Designing a minibinder against a WapI family immunity protein

A tryptophan on one of the target's loops is the landmark of this site, with a tyrosine and an aspartate on either side. The target is a WapI family immunity protein from Leptolyngbya sp. PL-A3, and the 87-residue minibinder meets it with a helix, a loop and parts of its strands. All structures and outcomes here are predictions from a structural model, unverified by experiment.

The target sequence is: MASFRISGDDSEYLSVKVAGRSHAAQDYWDGNWLNADIEIDAGAFRGRYGAYLRAEELLSFRDAITRLYSFDSKEARFETMERQLSINIAGDSLGHFTAKCEAVDQAGIGNRLSFSLSFDQTEIPAMLKGLDAIVREYPVIGKPDI

The starting binder is: VLRDDDLVLEASVPSEAEAEEALAIARDLGLPPVGEPVREPSGRIVLAVYDVAPTRSGLFRFMVHVKARIPDADFEFIGYRRYRLRQ

This is the structural model for those sequences.
């Protein structure tokens, strides 16, 4: 099961595991939905919930983290379409990073958890390896015709 | 027919003209409106739509098309029960 993890200090983490495509459709609008399992361990707060992601969101996040790692950008953002998971990673240009995260267990009606993970640049290669595996297994299908 | 756990998408736009444009996009995508547009104290117009389709893609298409025409649009997903109680 392709996954990525943000591992923070004190053994805290956010794990995103992609279980598969939600639909059999082969077009951009329907074919890029992914079923994901989100796992959080953040201090006193631990949880697991299902979320819907889009393949293009994960590709964009992988690319944003690549730019963050090379100091070509100061931040990397990930937000699911229905806002079940939001991640904003900001760096201090000295190799220290903070991920500000928000999790919502049910879109529109669920509980909201805000938490932060702190880590250094040595954790980023593993994140990228996980995101690369996801993007390779779940490539973006089609193009958005507007 | 909306149930309390159904998702409603609220769109906030700067003007009544942009609200009419967003509603036209919703009609083209087959997304029924929820109630009437409302002017907020900020001067922005809030409209709401929902998706009857099983694939979750209608609201996503709406957001993409509206944002392309109305870059200042903002969006919020809300459960219908919470939407109804705020009215």
């Amino acid at each position: 099961m392709a996954s990525f993890r943000i591992s923070g200090d004190d053994s805290e983490y956010l794990s995103v595991k992609v279980a598969g495509r939600s639909h059999a459709a082969q077009d951009y609008w329907d074919g890029n939905w992914l079923n994901a399992d989100i796992e959080i361990d953040a201090g006193a707060f631990r949880g697991r919930y299902g979320a819907y992601l889009r393949a293009e969101e994960l590709l964009s996040f992988r690319d944003a983290i690549t730019r963050l790692y090379s100091f070509d950008s100061k931040e990397a953002r990930f937000e699911t379409m229905e806002r079940q998971l939001s991640i904003n990673i900001a760096g201090d240009s000295l190799g220290h990073f903070t991920a500000k995260c928000e999790a919502v267990d049910q879109a529109g009606i669920g509980n909201r958890l805000s938490f932060s993970l702190s880590f250094d640049q040595t954790e980023i290669p593993a994140m990228l390896k996980g995101l690369d595996a996801i993007v390779r297994e779940y490539p973006v299908i089609g193009k958005p015709d507007i | 027919v909306l149930r309390d756990d159904d998702l409603v998408l609220e769109a906030s736009v700067p003007s009544e003209a942009e609200a009419e444009e967003a509603l036209a996009i919703a009609r083209d995508l087959g997304l029924p409106p929820v109630g009437e547009p409302v002017r907020e104290p900020s001067g922005r117009i809030v409209l709401a739509v929902y998706d009857v389709a099983p694939t979750r893609s209608g609201l996503f298409r709406f957001m993409v098309h509206v944002k392309a025409r109305i870059p200042d649009a903002d969006f919020e997903f809300i459960g219908y029960r919470r939407y109804r109680l705020r009215q």

Each candidate makes one replacement in the binder and is compared with the reference, the best design so far.

We begin with Leu7 to Ala, in the first strand, where the leucine rests against the target's Ala107. The model predicts essentially no change in affinity. Alanine hardly reaches Ala107, so that contact probably contributes little.

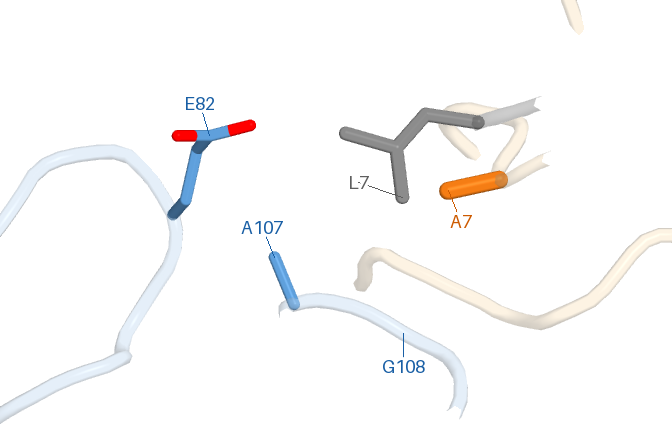
Leu7 to Ala near the target's Glu82, Ala107 and Gly108, with the old side chain gray, the new one orange and target residues blue. Each close-up shows one of several predicted models, with close polar atoms joined by dashes; a bond that most other predictions lack is treated as absent in the text.

Phe77 to Val changes a fourth-strand residue that lies against the target's Met81 and Glu82. The calculation suggests better binding, and this becomes the reference. Valine keeps both contacts, and the binder's Ala68 now meets the target's Ile146. A small, branched side chain suits a strand and may let the surfaces settle together.

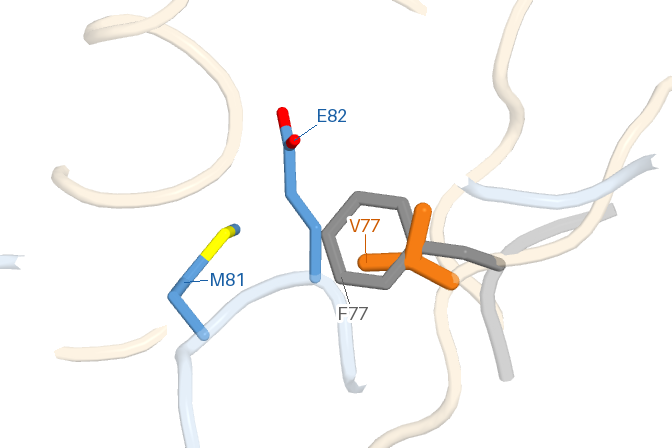
Phe77 to Val, with the target's Met81 and Glu82.

Next comes Ser57 to Gly in the interface helix. Serine nestles against the target's Trp29 and hydrogen-bonds to its backbone, as well as to Asp30 and Trp33. In the modelled complex, this candidate binds less favorably than the reference. Of those contacts, only a link to Asp30 remains, made through glycine's backbone. Losing the hydroxyl is the likely cost, and glycine may also loosen the helix.

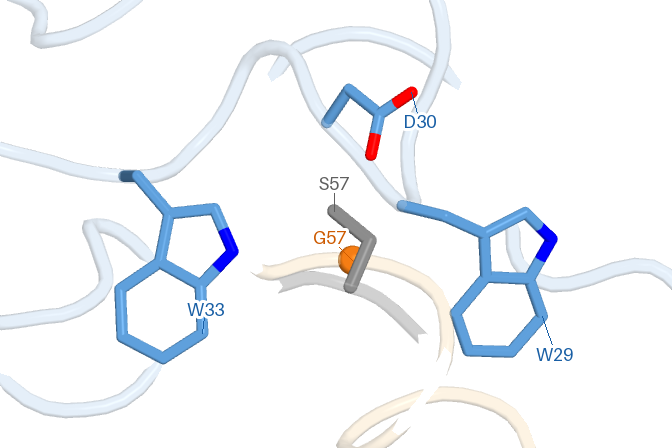
Ser57 to Gly, with the target's Trp29, Asp30 and Trp33.

Leu7 to Tyr puts a ring in place of the leucine touching the target's Ala107. The binder is expected to hold about as tightly as before. Tyrosine keeps the contact and adds a hydrogen bond to the Ala107 backbone, while others lapse, including that between the binder's Phe60 and the target's Tyr28. Position 7 seems indifferent to size.

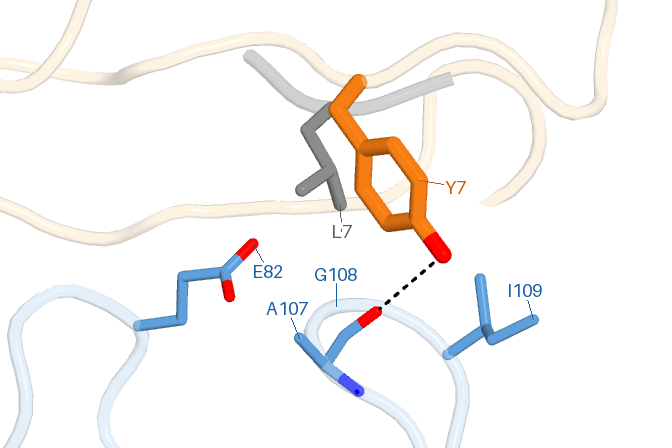
Leu7 to Tyr, with the target's Glu82, Ala107, Gly108 and Ile109.

Leu59 to Glu introduces a charge at a helix position that only grazes the target's Met81. Computed affinity is about the same. The glutamate sits near the target's Glu82, but any repulsion between the two acids appears tolerable in this design.

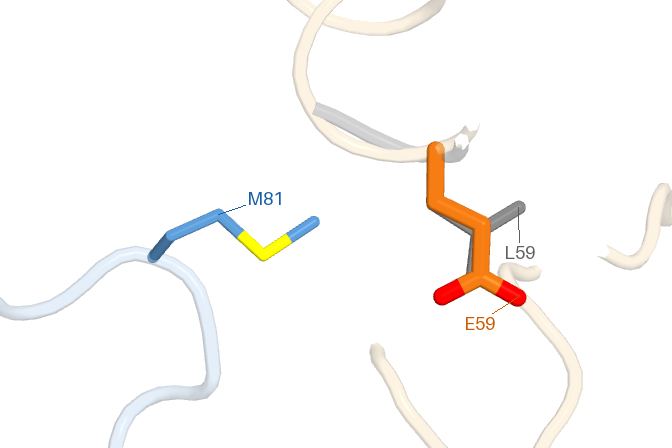
Leu59 to Glu, with the target's Met81.

Phe60 to Met replaces a helix residue whose ring lies among the target's Tyr28, Trp29, Arg54 and Met81. The prediction is poorer binding. Methionine reaches Trp29 and Met81 but loses Tyr28 and Arg54. A flexible chain probably fills this space less well than a broad, flat ring.

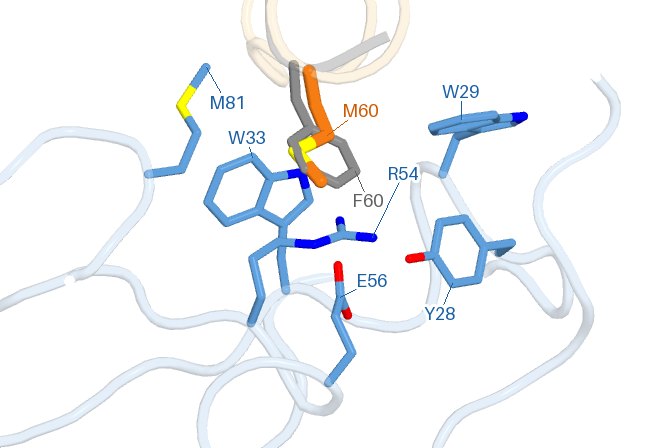
Phe60 to Met, with target residues including Tyr28, Trp29, Arg54 and Met81.

Arg82 to Met alters the binder's third helix. In the reference, this arginine leans on the target's Ile109 and hydrogen-bonds to the backbone of Gly108, Ile109 and Gly110. The candidate binds about as favorably in the model, although methionine makes no lasting contact. Exposed hydrogen bonds compete with water, which may explain their small worth here.

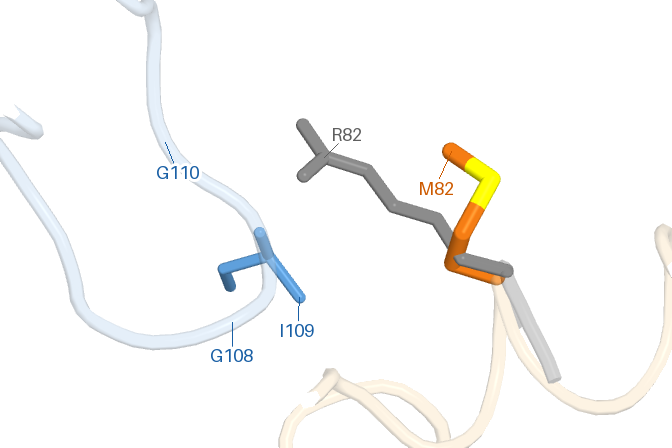
The binder's Arg82 to Met, with the target's Gly108, Ile109 and Gly110.

Phe60 to Ile returns to the ring among the target's Tyr28, Trp29, Arg54 and Met81. The binder is predicted to hold less tightly. Isoleucine keeps much of that contact and adds Trp33, but misses Tyr28, and the binder's Arg56 leaves the target's Trp33 and Tyr52. Shape seems to matter here as well as hydrophobicity.

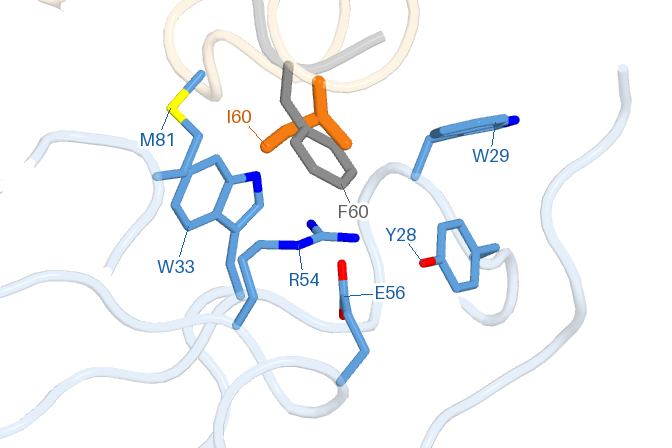
Phe60 to Ile, with target residues including Tyr28, Trp29, Trp33, Arg54 and Met81.

Arg61 to Trp changes the next helix residue, which lies against the target's Trp29. The predicted loss in affinity is large. The model cannot place this binder reliably, so there are no new contacts to interpret. A rigid indole may simply not fit where arginine can bend.

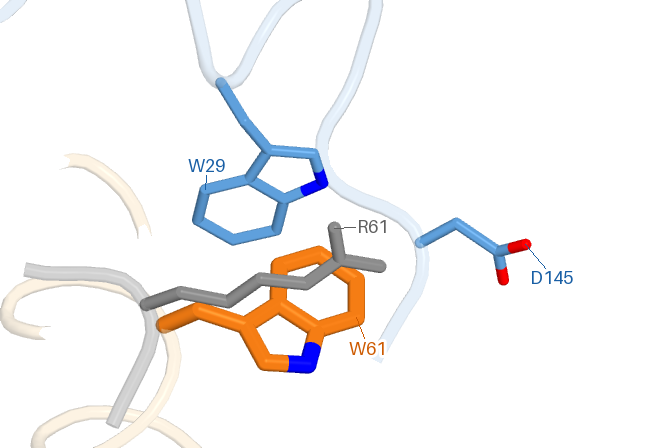
Arg61 to Trp, with the target's Trp29 and Asp145.

Met63 to Tyr swaps a helix residue in contact with the target's Met81. The calculation suggests roughly unchanged binding. Tyrosine only brushes Met81, so close packing at this position appears dispensable.

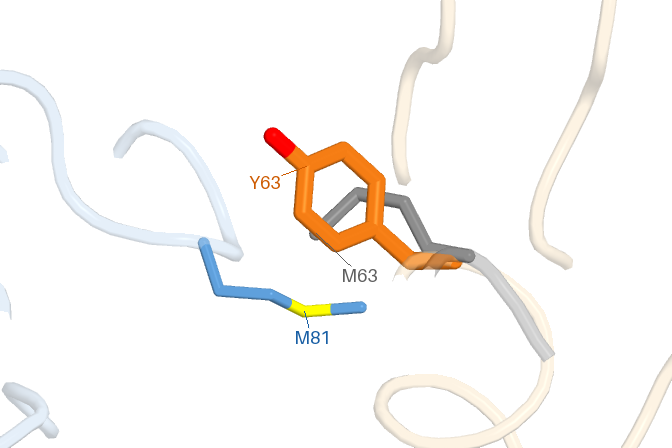
Met63 to Tyr, with the target's Met81.

Met63 to Gln puts a polar amide at the same spot beside the target's Met81. This candidate binds more favorably in the model and becomes the reference, retaining Val77. Glutamine makes only glancing contact with Met81 and Arg83, which hardly explains the gain. The benefit may be indirect, since the binder's Thr55 gains hydrogen bonds to the target's His23 and Asp30, and Leu7 reaches the target's Glu82.

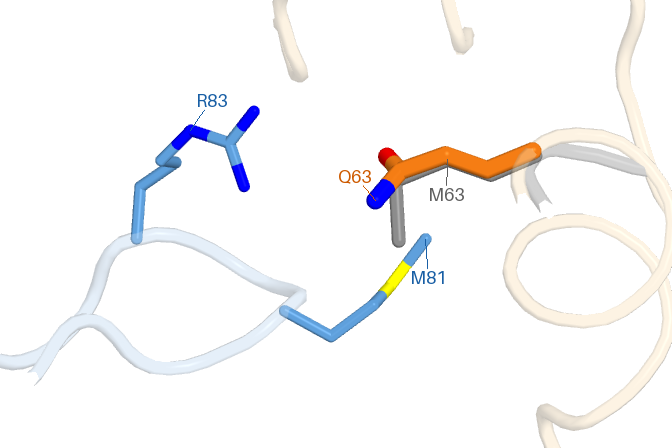
Met63 to Gln, with the target's Met81 and Arg83.

Gly58 to Asn adds a side chain at a helix position with no persistent target contact. The expected result is weaker binding. Asparagine finds no partner either, and the binder's Thr55 loses its hydrogen bonds to the target's His23 and Asp30. The added bulk may disturb the neighboring loop.

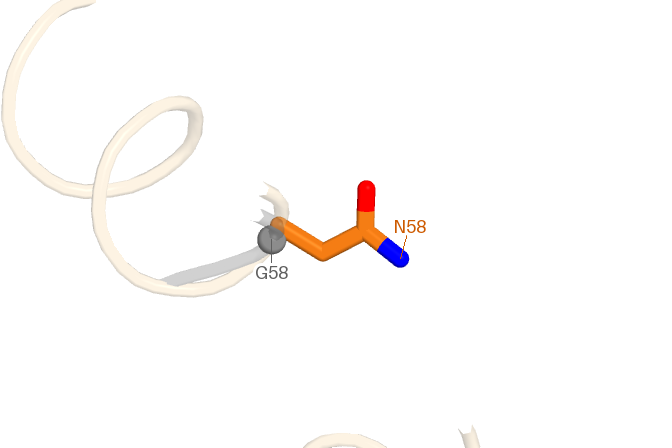
Gly58 to Asn, with no target residue close enough to draw.

Phe60 to Ala removes the ring that contacts the target's Tyr28, Trp29, Arg54 and Met81. Computed affinity falls sharply. Alanine still touches Arg54 and Met81 but neither aromatic residue, and the binder's Arg56 again leaves the target's Trp33 and Tyr52. Together with methionine and isoleucine, this suggests that the whole ring is needed to fill the space.

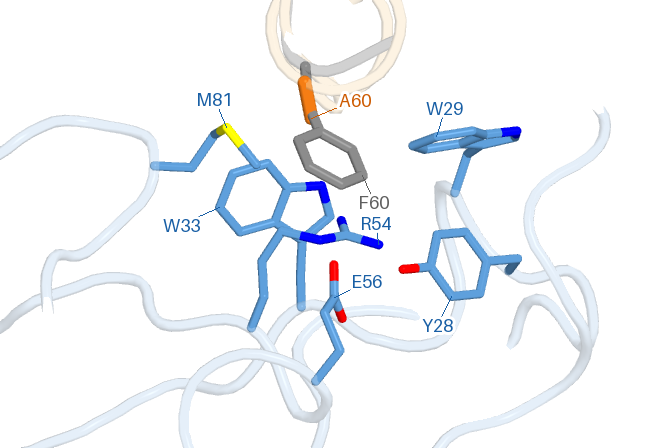
Phe60 to Ala, with target residues including Tyr28, Trp29, Arg54 and Met81.

Leu59 to Trp enlarges the residue that skims the target's Met81. The model points to poorer binding. Tryptophan makes only marginal contact with Met81 and Glu82, while the binder's Leu7 loses the target's Glu82 and Ala107. The bulk seems to shift the binder without earning useful packing.

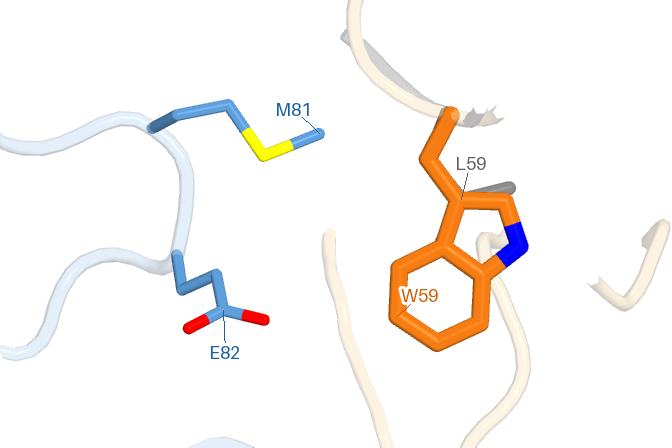
Leu59 to Trp, with the target's Met81 and Glu82.

Glu76 to Asp shortens a fourth-strand acid that scarcely touches the target's Arg83. The modelled complex is more favorable, and this becomes the reference, retaining Val77 and Gln63. Aspartate forms a salt bridge with Arg83, probably because the shorter chain holds its carboxylate in a better position. The binder's Gln63 also settles against the target's Met81, though Val77 loses the target's Glu82.

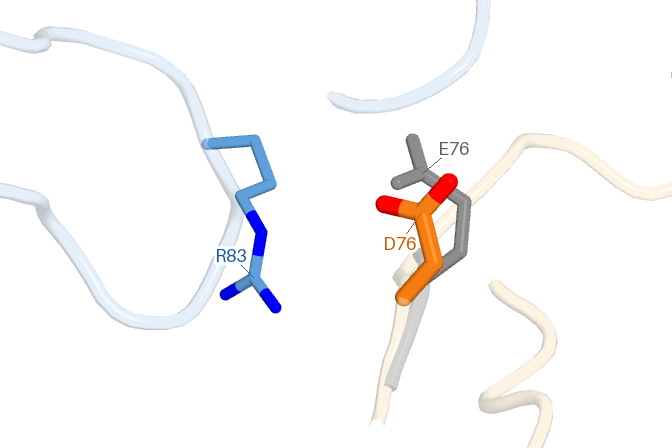
Glu76 to Asp, with the target's Arg83.

Leu59 to Glu is now tried on this reference, where leucine still only grazes the target's Met81. The binder is predicted to hold far less tightly, and the model finds no dependable placement. The same replacement was neutral before Gln63 and Asp76 arrived. Another acid near the target's Glu82 may be harder to accommodate alongside them, but no contacts are available to support that explanation.

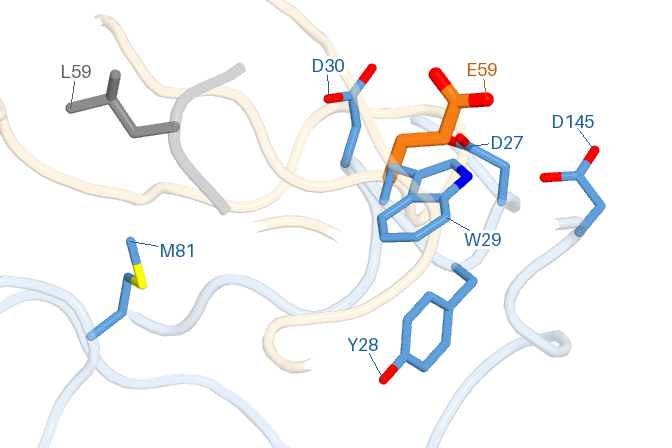
Leu59 to Glu, laid onto the earlier design's pose, with target residues including Tyr28, Trp29, Asp30 and Met81.

The best design therefore carries Phe77 to Val, Met63 to Gln and Glu76 to Asp. It is predicted to bind far better than the starting design, with a confidently modelled interface.

Its sequence is: VLRDDDLVLEASVPSEAEAEEALAIARDLGLPPVGEPVREPSGRIVLAVYDVAPTRSGLFRFQVHVKARIPDADFDVIGYRRYRLRQ

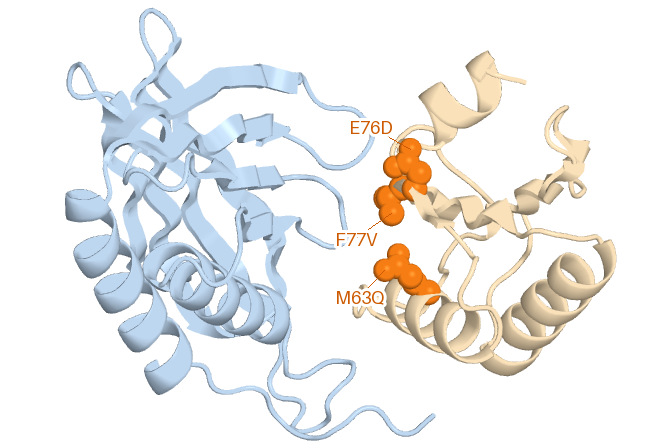
The final complex, with the target pale blue, the binder pale orange and the side chains that differ from the start as orange spheres.

The predictions favor a binder helix fitted around the target's Trp29. It needs the ring of Phe60 among the target's Tyr28, Trp29, Arg54 and Met81, the hydroxyl of Ser57 by Trp29, Asp30 and Trp33, and a flexible Arg61 alongside. The binder's Thr55, Arg56, Val64 and His65 surround this core, though none was varied. Along the fourth strand, the model prefers a compact valine at 77 and a short acid at 76 facing the target's Arg83, with polar glutamine nearby at helix position 63.

Binder positions 7 and 82 appear forgiving. The replacements to avoid are a smaller or nonaromatic residue at 60, glycine at 57, asparagine at 58, and tryptophan at 59 or 61. Glutamate at 59 is also disfavored once Gln63 and Asp76 are present, so a replacement tolerated in one design needs checking again in the next.